# Reshaping a nanobody against a DUF1840 protein

A glycine, with no side chain to cover its backbone, lies between a proline and a valine on the surface of the target, a DUF1840 domain-containing protein from Burkholderiales. The starting nanobody was modelled against this patch and the charged residues near it. Nothing was measured in the laboratory: all structures and effects on binding were computed.

Target sequence: MLYRFKSQASADVVMLEPSARHLLEIIGKRPGAPGVITVDQMPAAISALEAAVASEAKMANHGNHDAHAVEDHDARAEQEHVSLHQRVTPLLHMLKESHGEGKDIVWGT

Starting nanobody: QLQLVESGGGLVQAGGSMRLSCAASRNIENLNVGWHRQAPGKQRELVAKIIIEYASYADSVKGRFTISRDNTKNTVYLQMNSLKVEDTAVYYCAAYDFADKRTYWGQGTQVTVSS

Here is the predicted structure of the unmutated complex.
């Protein structure tokens, strides 16, 4: 199932439901439809996504990856081949454009 | 294509209350719907908006105005309390449709607050 994020400021951002749920949880938004990220919430959402990417980069240190438990193959396994940085980038661009233009982001509409 | 028709405007004394209605020609449940106003000689300003579960307000009307929606009637309301002379303006309903990326406007309703 696909999530479609929409803003008056930019083109739609489409992603698979597991990826969308993960990003929304990072931002502190309940996954599910319909939903909104208001303009006032965007600075915090941007910071949360950037912090999560930075944290993943630190955990990717080769010396420590063996000690970190990897989740079993479930719905999230399909996303292990795409870094968080790559998954975040389209939504992060939408957030920055939408914040700059004062436009909310919605999904499930 | 979306048609919006405002009603409920008129003359009211300062300190009074008034409710504006914006009737839509189709379901507006997931649209960004707002009230704007334009006083003589001033730029049009956003007064209140509602999207899904979130409402927001201009500072000048917080605590006095309330936006709400009745999806069964495809209608958005603006309840205006403790009205001031500076609230005098033409009030416009506007809706942004994320599917066609267009903003639709009503024709406006005059609100006049007398001292």
């Amino acid at each position: 199932m696909l999530y479609r994020f929409k803003s008056q400021a930019s083109a739609d951002v489409v992603m698979l439901e597991p990826s969308a749920r993960h990003l929304l949880e990072i931002i502190g938004k309940r996954p599910g439809a319909p939903g909104v990220i208001t303009v006032d919430q965007m600075p915090a959402a941007i910071s949360a996504l950037e912090a999560a990417v930075a944290s993943e980069a630190k955990m990717a240190n080769h010396g420590n990856h063996d000690a970190h438990a990897v989740e079993d193959h479930d719905a999230r396994a399909e996303q292990e081949h795409v870094s968080l940085h790559q998954r975040v980038t389209p939504l992060l661009h939408m957030l920055k454009e939408s914040h700059g233009e004062g436009k909310d982001i919605v999904w499930g509409t | 294509q979306l048609q919006l028709v405002e009603s409920g405007g008129g003359l009211v004394q300062a300190g009074g209350s008034m409710r504006l209605s914006c009737a839509a020609s189709r379901n507006i449940e997931n649209l960004n719907v707002g009230w704007h106003r334009q006083a003589p000689g001033k730029q049009r300003e956003l007064v209140a908006k509602i999207i899904i579960e979130y409402a927001s307000y201009a500072d000048s009307v917080k605590g006095r105005f309330t936006i709400s929606r009745d999806n069964t009637k495809n209608t958005v309301y603006l309840q205006m309390n403790s009205l001031k002379v500076e609230d005098t303006a033409v009030y416009y309903c506007a809706a942004y449709d994320f599917a066609d990326k267009r903003t639709y406007w009503g024709q406006g309703t005059q609100v006049t607050v007398s001292s």

Residues are numbered sequentially along each chain, not by an antibody scheme. Every substitution was in the nanobody, whose binding loops are CDR1, CDR2 and CDR3. Each trial was built on the best design so far and compared with it, and only improvements were carried forward.

## The glycine patch and its charged rim

The first trial made N32D in CDR1, where the asparagine only grazed target D104. The substitution was predicted to diminish binding. No reliable pose emerged, but a new carboxylate so near the target's aspartate would probably be repelled.

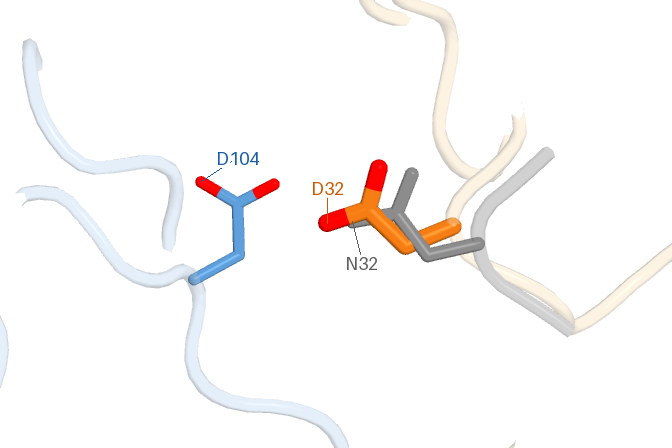
N32D is shown beside target D104, with the old side chain in gray, the new one in orange and the target residue in blue. Dashes in these pictures mark polar contacts in a single prediction; the text follows the consensus of the predictions, so the two can differ.

In CDR2, I52K replaced an isoleucine that rested on target P34 and G35. Predicted binding fell sharply, and the nanobody could not be placed with confidence. Proline and glycine offer no countercharge, so a lysine there would likely shed water for little return.

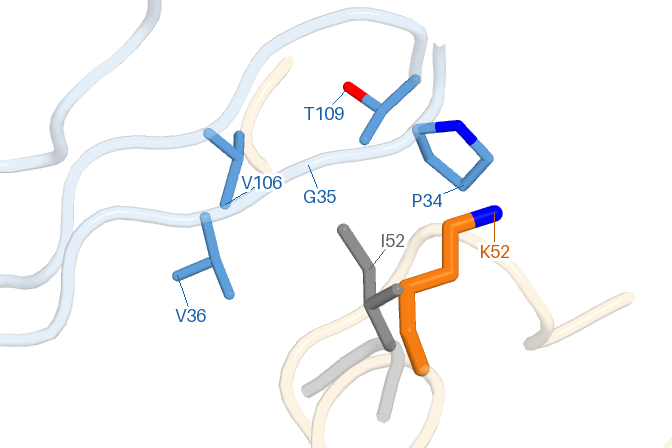
I52K is laid onto the earlier pose, near target P34, G35 and V36.

D100P/R102P changed two CDR3 residues that had no lasting contact with the target. The pair was predicted to diminish binding greatly. Lost contacts could not explain this; proline restricts the backbone, so the substitutions may have distorted the loop that carried binder F98 and K101.

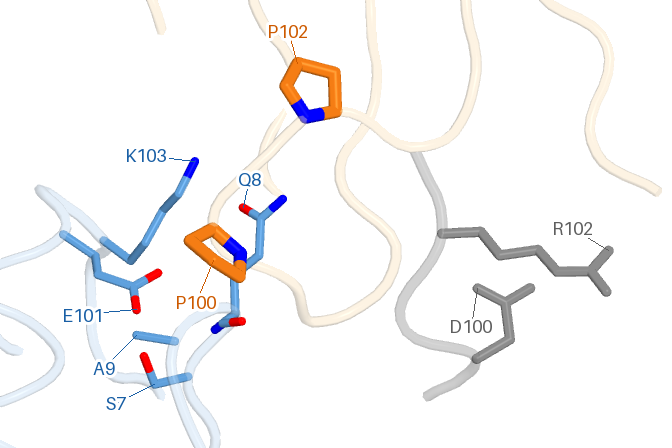
D100P/R102P is overlaid on the earlier pose, with target S7, Q8 and K103.

K49H/I51W altered CDR2, where K49 formed a salt bridge with target D104 and I51 lay against target V36 and V106. Modelled binding was much diminished, and the pose was uncertain. A mostly neutral histidine could have lost the bridge, or tryptophan could have crowded the valines, but the trial did not separate these effects.

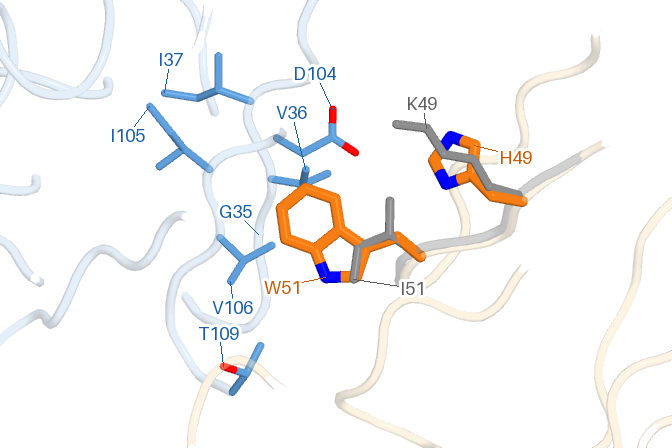
K49H/I51W is placed on the earlier pose, among target V36, D104 and V106.

N30E put a glutamate in CDR1 where asparagine had touched target T109. This was predicted to diminish binding, and it gave no dependable pose. T109 ends the target chain, so one possible cause was repulsion from its terminal carboxylate.

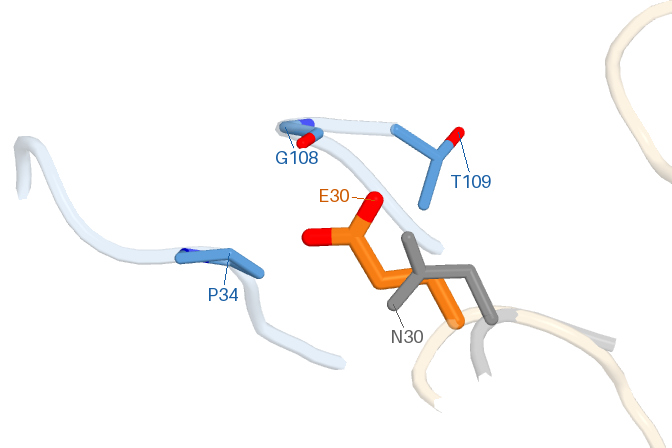
N30E is shown with target P34, G108 and T109.

## The aromatic side chains of CDR2 and CDR3

Y96Q exchanged a CDR3 tyrosine that leaned on target Q8 for glutamine. Predicted binding was essentially unchanged, and Y96 stayed. The glutamine still met Q8, while binder R102 gained a backbone hydrogen bond to the same residue, suggesting that this polar contact did not require a ring.

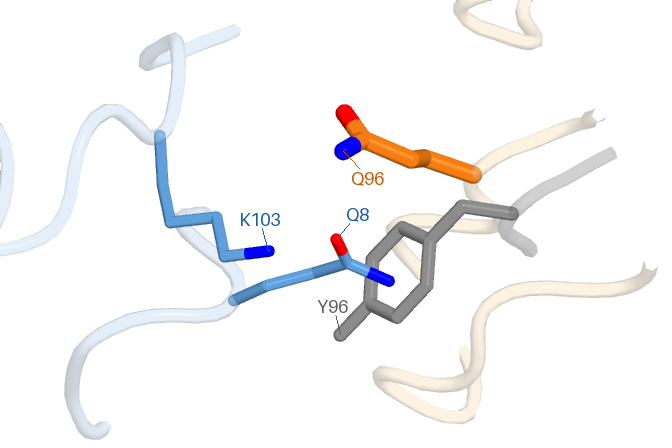
Y96Q appears beside target Q8 and K103.

Y54F/Y96M replaced two tyrosines: Y54 in CDR2 hydrogen-bonded to target K29 and covered V36 and T38, while Y96 touched Q8. Together they were predicted to diminish binding, leaving the pose unresolved. Phenylalanine lacks the hydroxyl for that hydrogen bond, although the methionine may also have contributed.

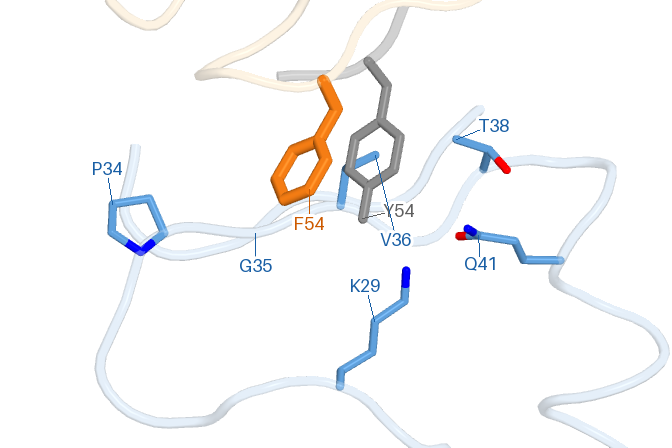
Y54F is shown with target K29, V36, T38 and Q41.

F98D placed an aspartate in CDR3 where phenylalanine had packed against target K6 and V106. A large loss of predicted binding followed, with no trustworthy pose. Although an acid can pair with lysine, the ring had probably been covering the valine and the lysine's hydrocarbon stem, which a short, charged group could not do.

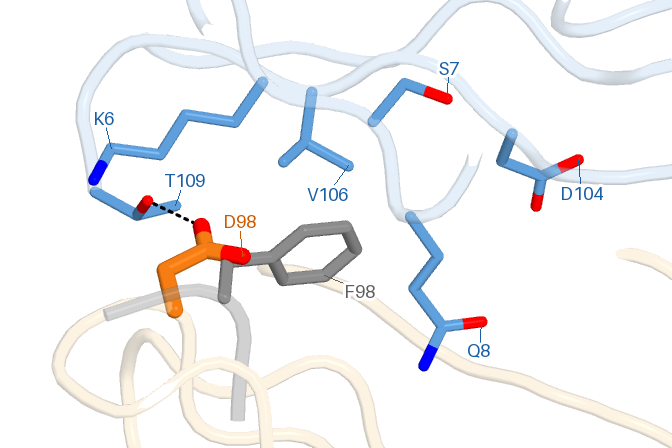
F98D is shown among target K6, S7, D104 and V106.

## Around target P34 and T109

N32D/I52T combined a change at the edge of target D104 with one at the isoleucine lying on P34 and G35. It was predicted to diminish binding severely, and no clear pose formed. Because N32D alone had cost less, the smaller, more polar threonine probably added to the loss.

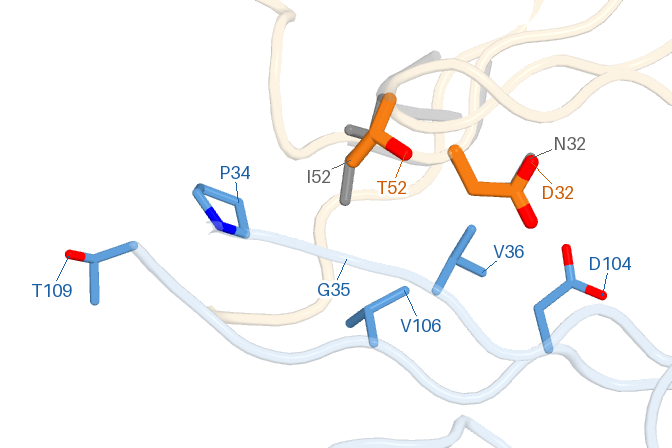
N32D/I52T appears with target P34, G35 and D104.

N30Y introduced a tyrosine in place of the asparagine touching target T109. The substitution was predicted to boost binding, and this variant became the best design so far. Y30 kept the T109 contact and also reached P34, plausibly because an aromatic ring packs well against proline.

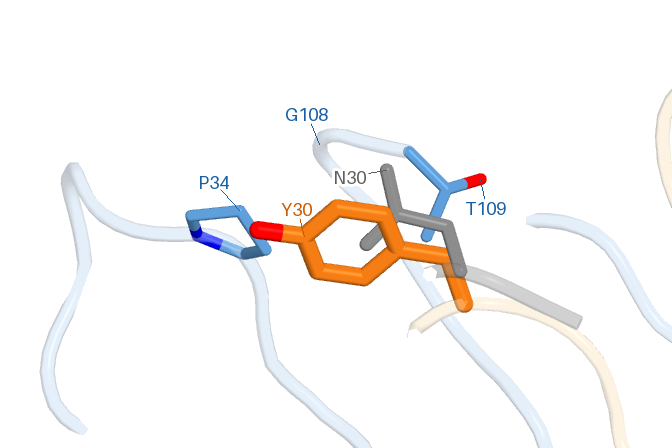
N30Y is shown beside target P34, G108 and T109.

Y30L/F98Y changed that tyrosine, on target P34 and T109, along with F98, which now touched K6, S7 and V106. Computed binding held about level, so neither substitution was kept. L30 retained both partners, and Y98 packed against K6, V106 and T109 with a backbone hydrogen bond to K6. Binder N32 lost a hydrogen bond it had been making to target D104, so gains and losses may have cancelled.

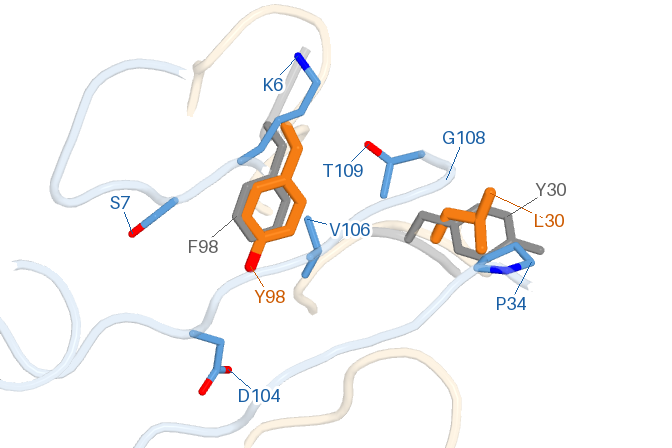
Y30L/F98Y is shown with target K6, P34, V106 and T109.

Y30L/F98R replaced the same two rings, one on target P34 and T109, the other on K6, S7 and V106. This pair was predicted to diminish binding steeply and yielded no reliable pose. Since L30 had been tolerated alongside Y98, the likelier cause was arginine, which brought positive charge to a nonpolar contact beside K6.

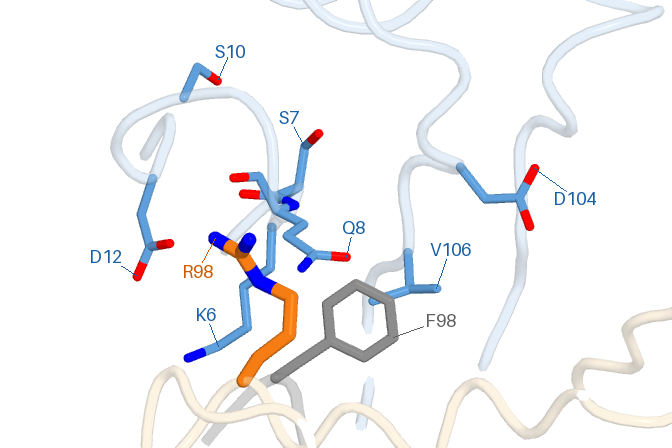
F98R is laid onto the earlier pose, near target K6, S7 and V106.

## The V36 strand and the K6 side of the site

I52G removed the side chain that, in the best design so far, lay on target G35 and V36. Expected binding was greatly diminished, and the complex was poorly defined. Glycine presumably left the patch uncovered and may also have loosened CDR2.

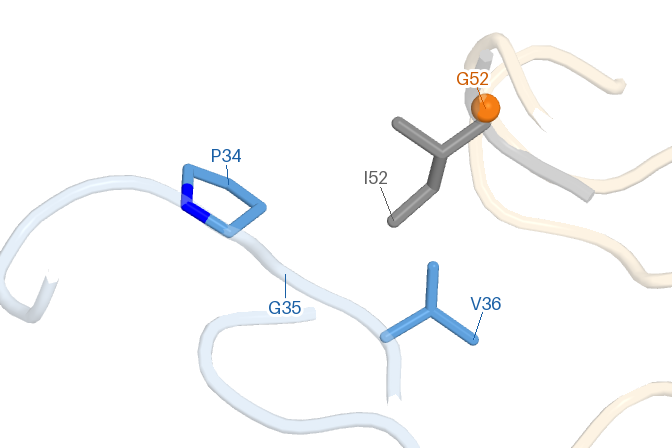
I52G is overlaid on the earlier pose, with target P34, G35 and V36.

I51M/Y96N exchanged the isoleucine on target V36 and V106 and the tyrosine on Q8. Predicted binding dropped far below that of the best design so far. With no convincing pose, the cause stayed open: flexible methionine may have fitted the valines poorly, or asparagine may have been too short to reach Q8 as glutamine had.

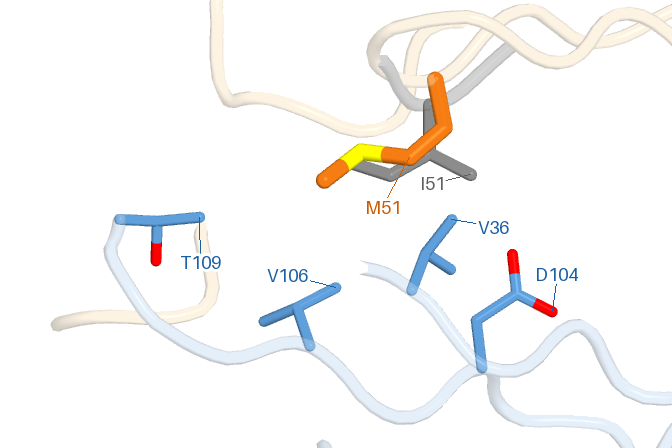
I51M is shown among target V36, D104 and V106.

Y30N/Y54S restored asparagine where Y30 touched target P34 and T109, and put serine where Y54 met K29, V36 and T38. The combination was predicted to diminish binding heavily. N30 reached only T109, while S54 made no hydrogen bond to K29 and scarcely brushed V36 and T38. Undoing N30Y probably explained part of the loss, and removing the ring at 54 the rest.

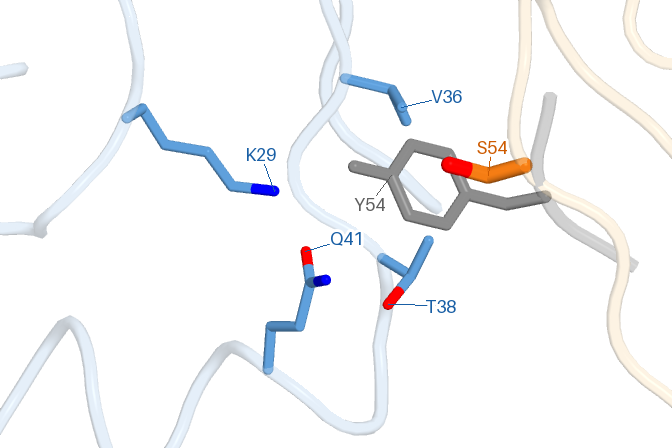
Y54S appears beside target K29, V36 and T38.

I52F/A99D changed the isoleucine on target G35 and V36 and a CDR3 alanine that skimmed K6. The pair was predicted to boost binding, and both were carried forward. F52 spanned P34, G35 and V36, and D99 formed a salt bridge with K6. Meanwhile, binder I51 traded V106 for D104, and Y54 lost its hydrogen bond to K29. Broader packing, the new charge pair or both could have produced the gain.

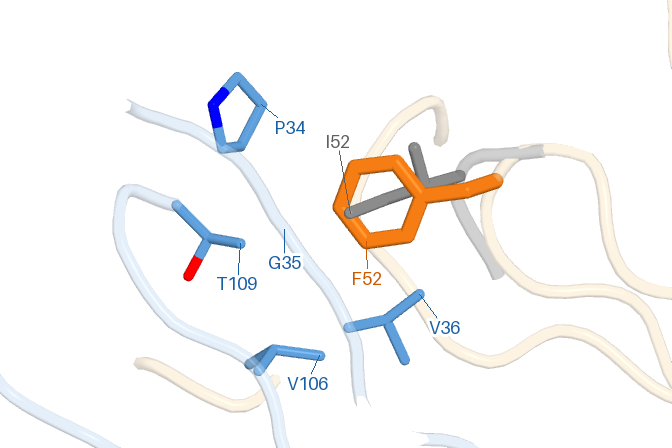
I52F is shown with target P34, G35, V36 and T109.

Y54W enlarged the ring that still rested on target V36 and T38. Modelled binding was sharply diminished. Tryptophan touched the same residues, though binder I51 lost its contact with D104. That modest change hardly explained so large a loss; the bulkier ring may have shifted CDR2.

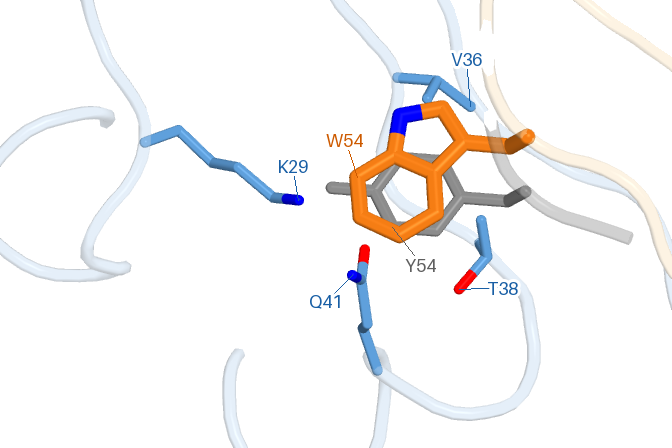
Y54W is shown among target K29, V36, T38 and Q41.

L31D/A55T altered a residue in CDR1 and another in CDR2, neither in steady contact with the target. The substitutions were predicted to boost binding and joined the best design so far. Neither new side chain made a steady contact either, but binder Y54 gained a hydrogen bond to target Q41. The effect was probably indirect, perhaps through loop positioning, and could not be assigned to either substitution.

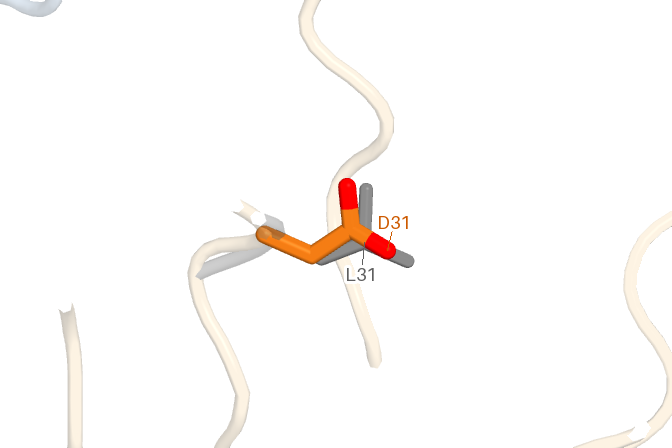
L31D is shown with no target residue close enough to be drawn.

F98K put lysine in place of the ring lying against target K6, S7 and V106. It was predicted to diminish binding drastically, with no credible pose, and F98 remained. As with aspartate and arginine, a charged group seemed unable to replace the aromatic surface.

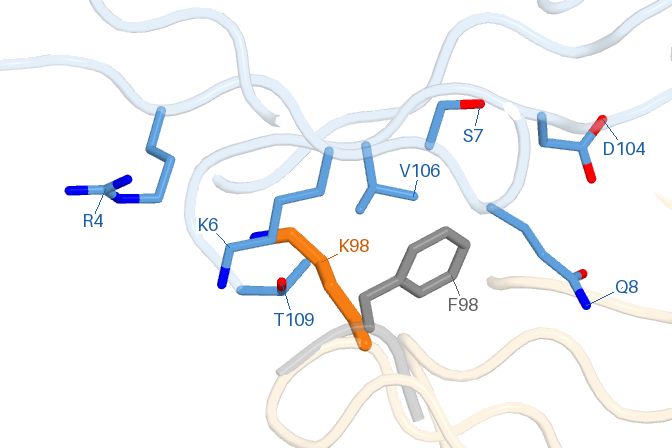
F98K is placed on the earlier pose, near target K6, S7 and V106.

## The interface as a whole

The best design overall carried N30Y/L31D/I52F/A55T/A99D and was predicted to bind far better than the start, with a confidently modelled interface.

Final nanobody: QLQLVESGGGLVQAGGSMRLSCAASRNIEYDNVGWHRQAPGKQRELVAKIIFEYTSYADSVKGRFTISRDNTKNTVYLQMNSLKVEDTAVYYCAAYDFDDKRTYWGQGTQVTVSS

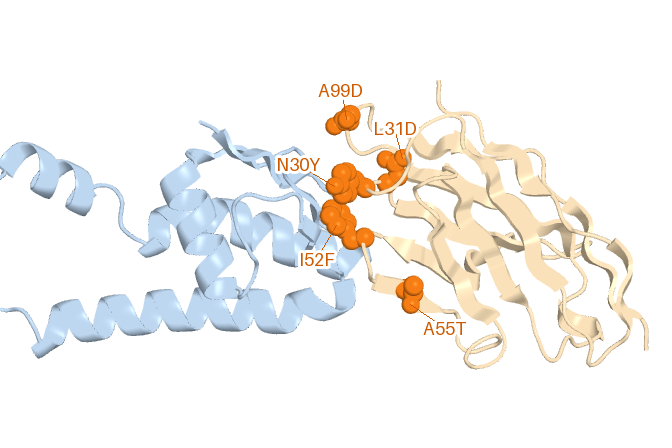
The whole final complex has the target in pale blue, the nanobody in pale orange and the side chains that differ from the start as orange spheres.

The predictions favor a binder that covers the target's P34, G35 and V36 patch with sizeable nonpolar side chains. Binder position 52 suited isoleucine or phenylalanine, and position 30 reached P34 and T109 with tyrosine or, in a paired change, leucine. Isoleucine remained the choice at 51, although its replacements were never tested alone. Position 54 favored tyrosine, which lay on V36 and T38 and hydrogen-bonded to Q41. Position 98 called for an aromatic ring against K6 and V106, whereas 96 accepted either tyrosine or glutamine beside Q8.

Around that core, the favored design matched the target's charges, pairing binder K49 with D104, D99 with K6 and K101 with D12, while neutral N32 hydrogen-bonded to D104. The predictions argue against acids at 30 or 32, either charge at 98, lysine or small residues at 52, tryptophan at 54, and prolines placed together at 100 and 102.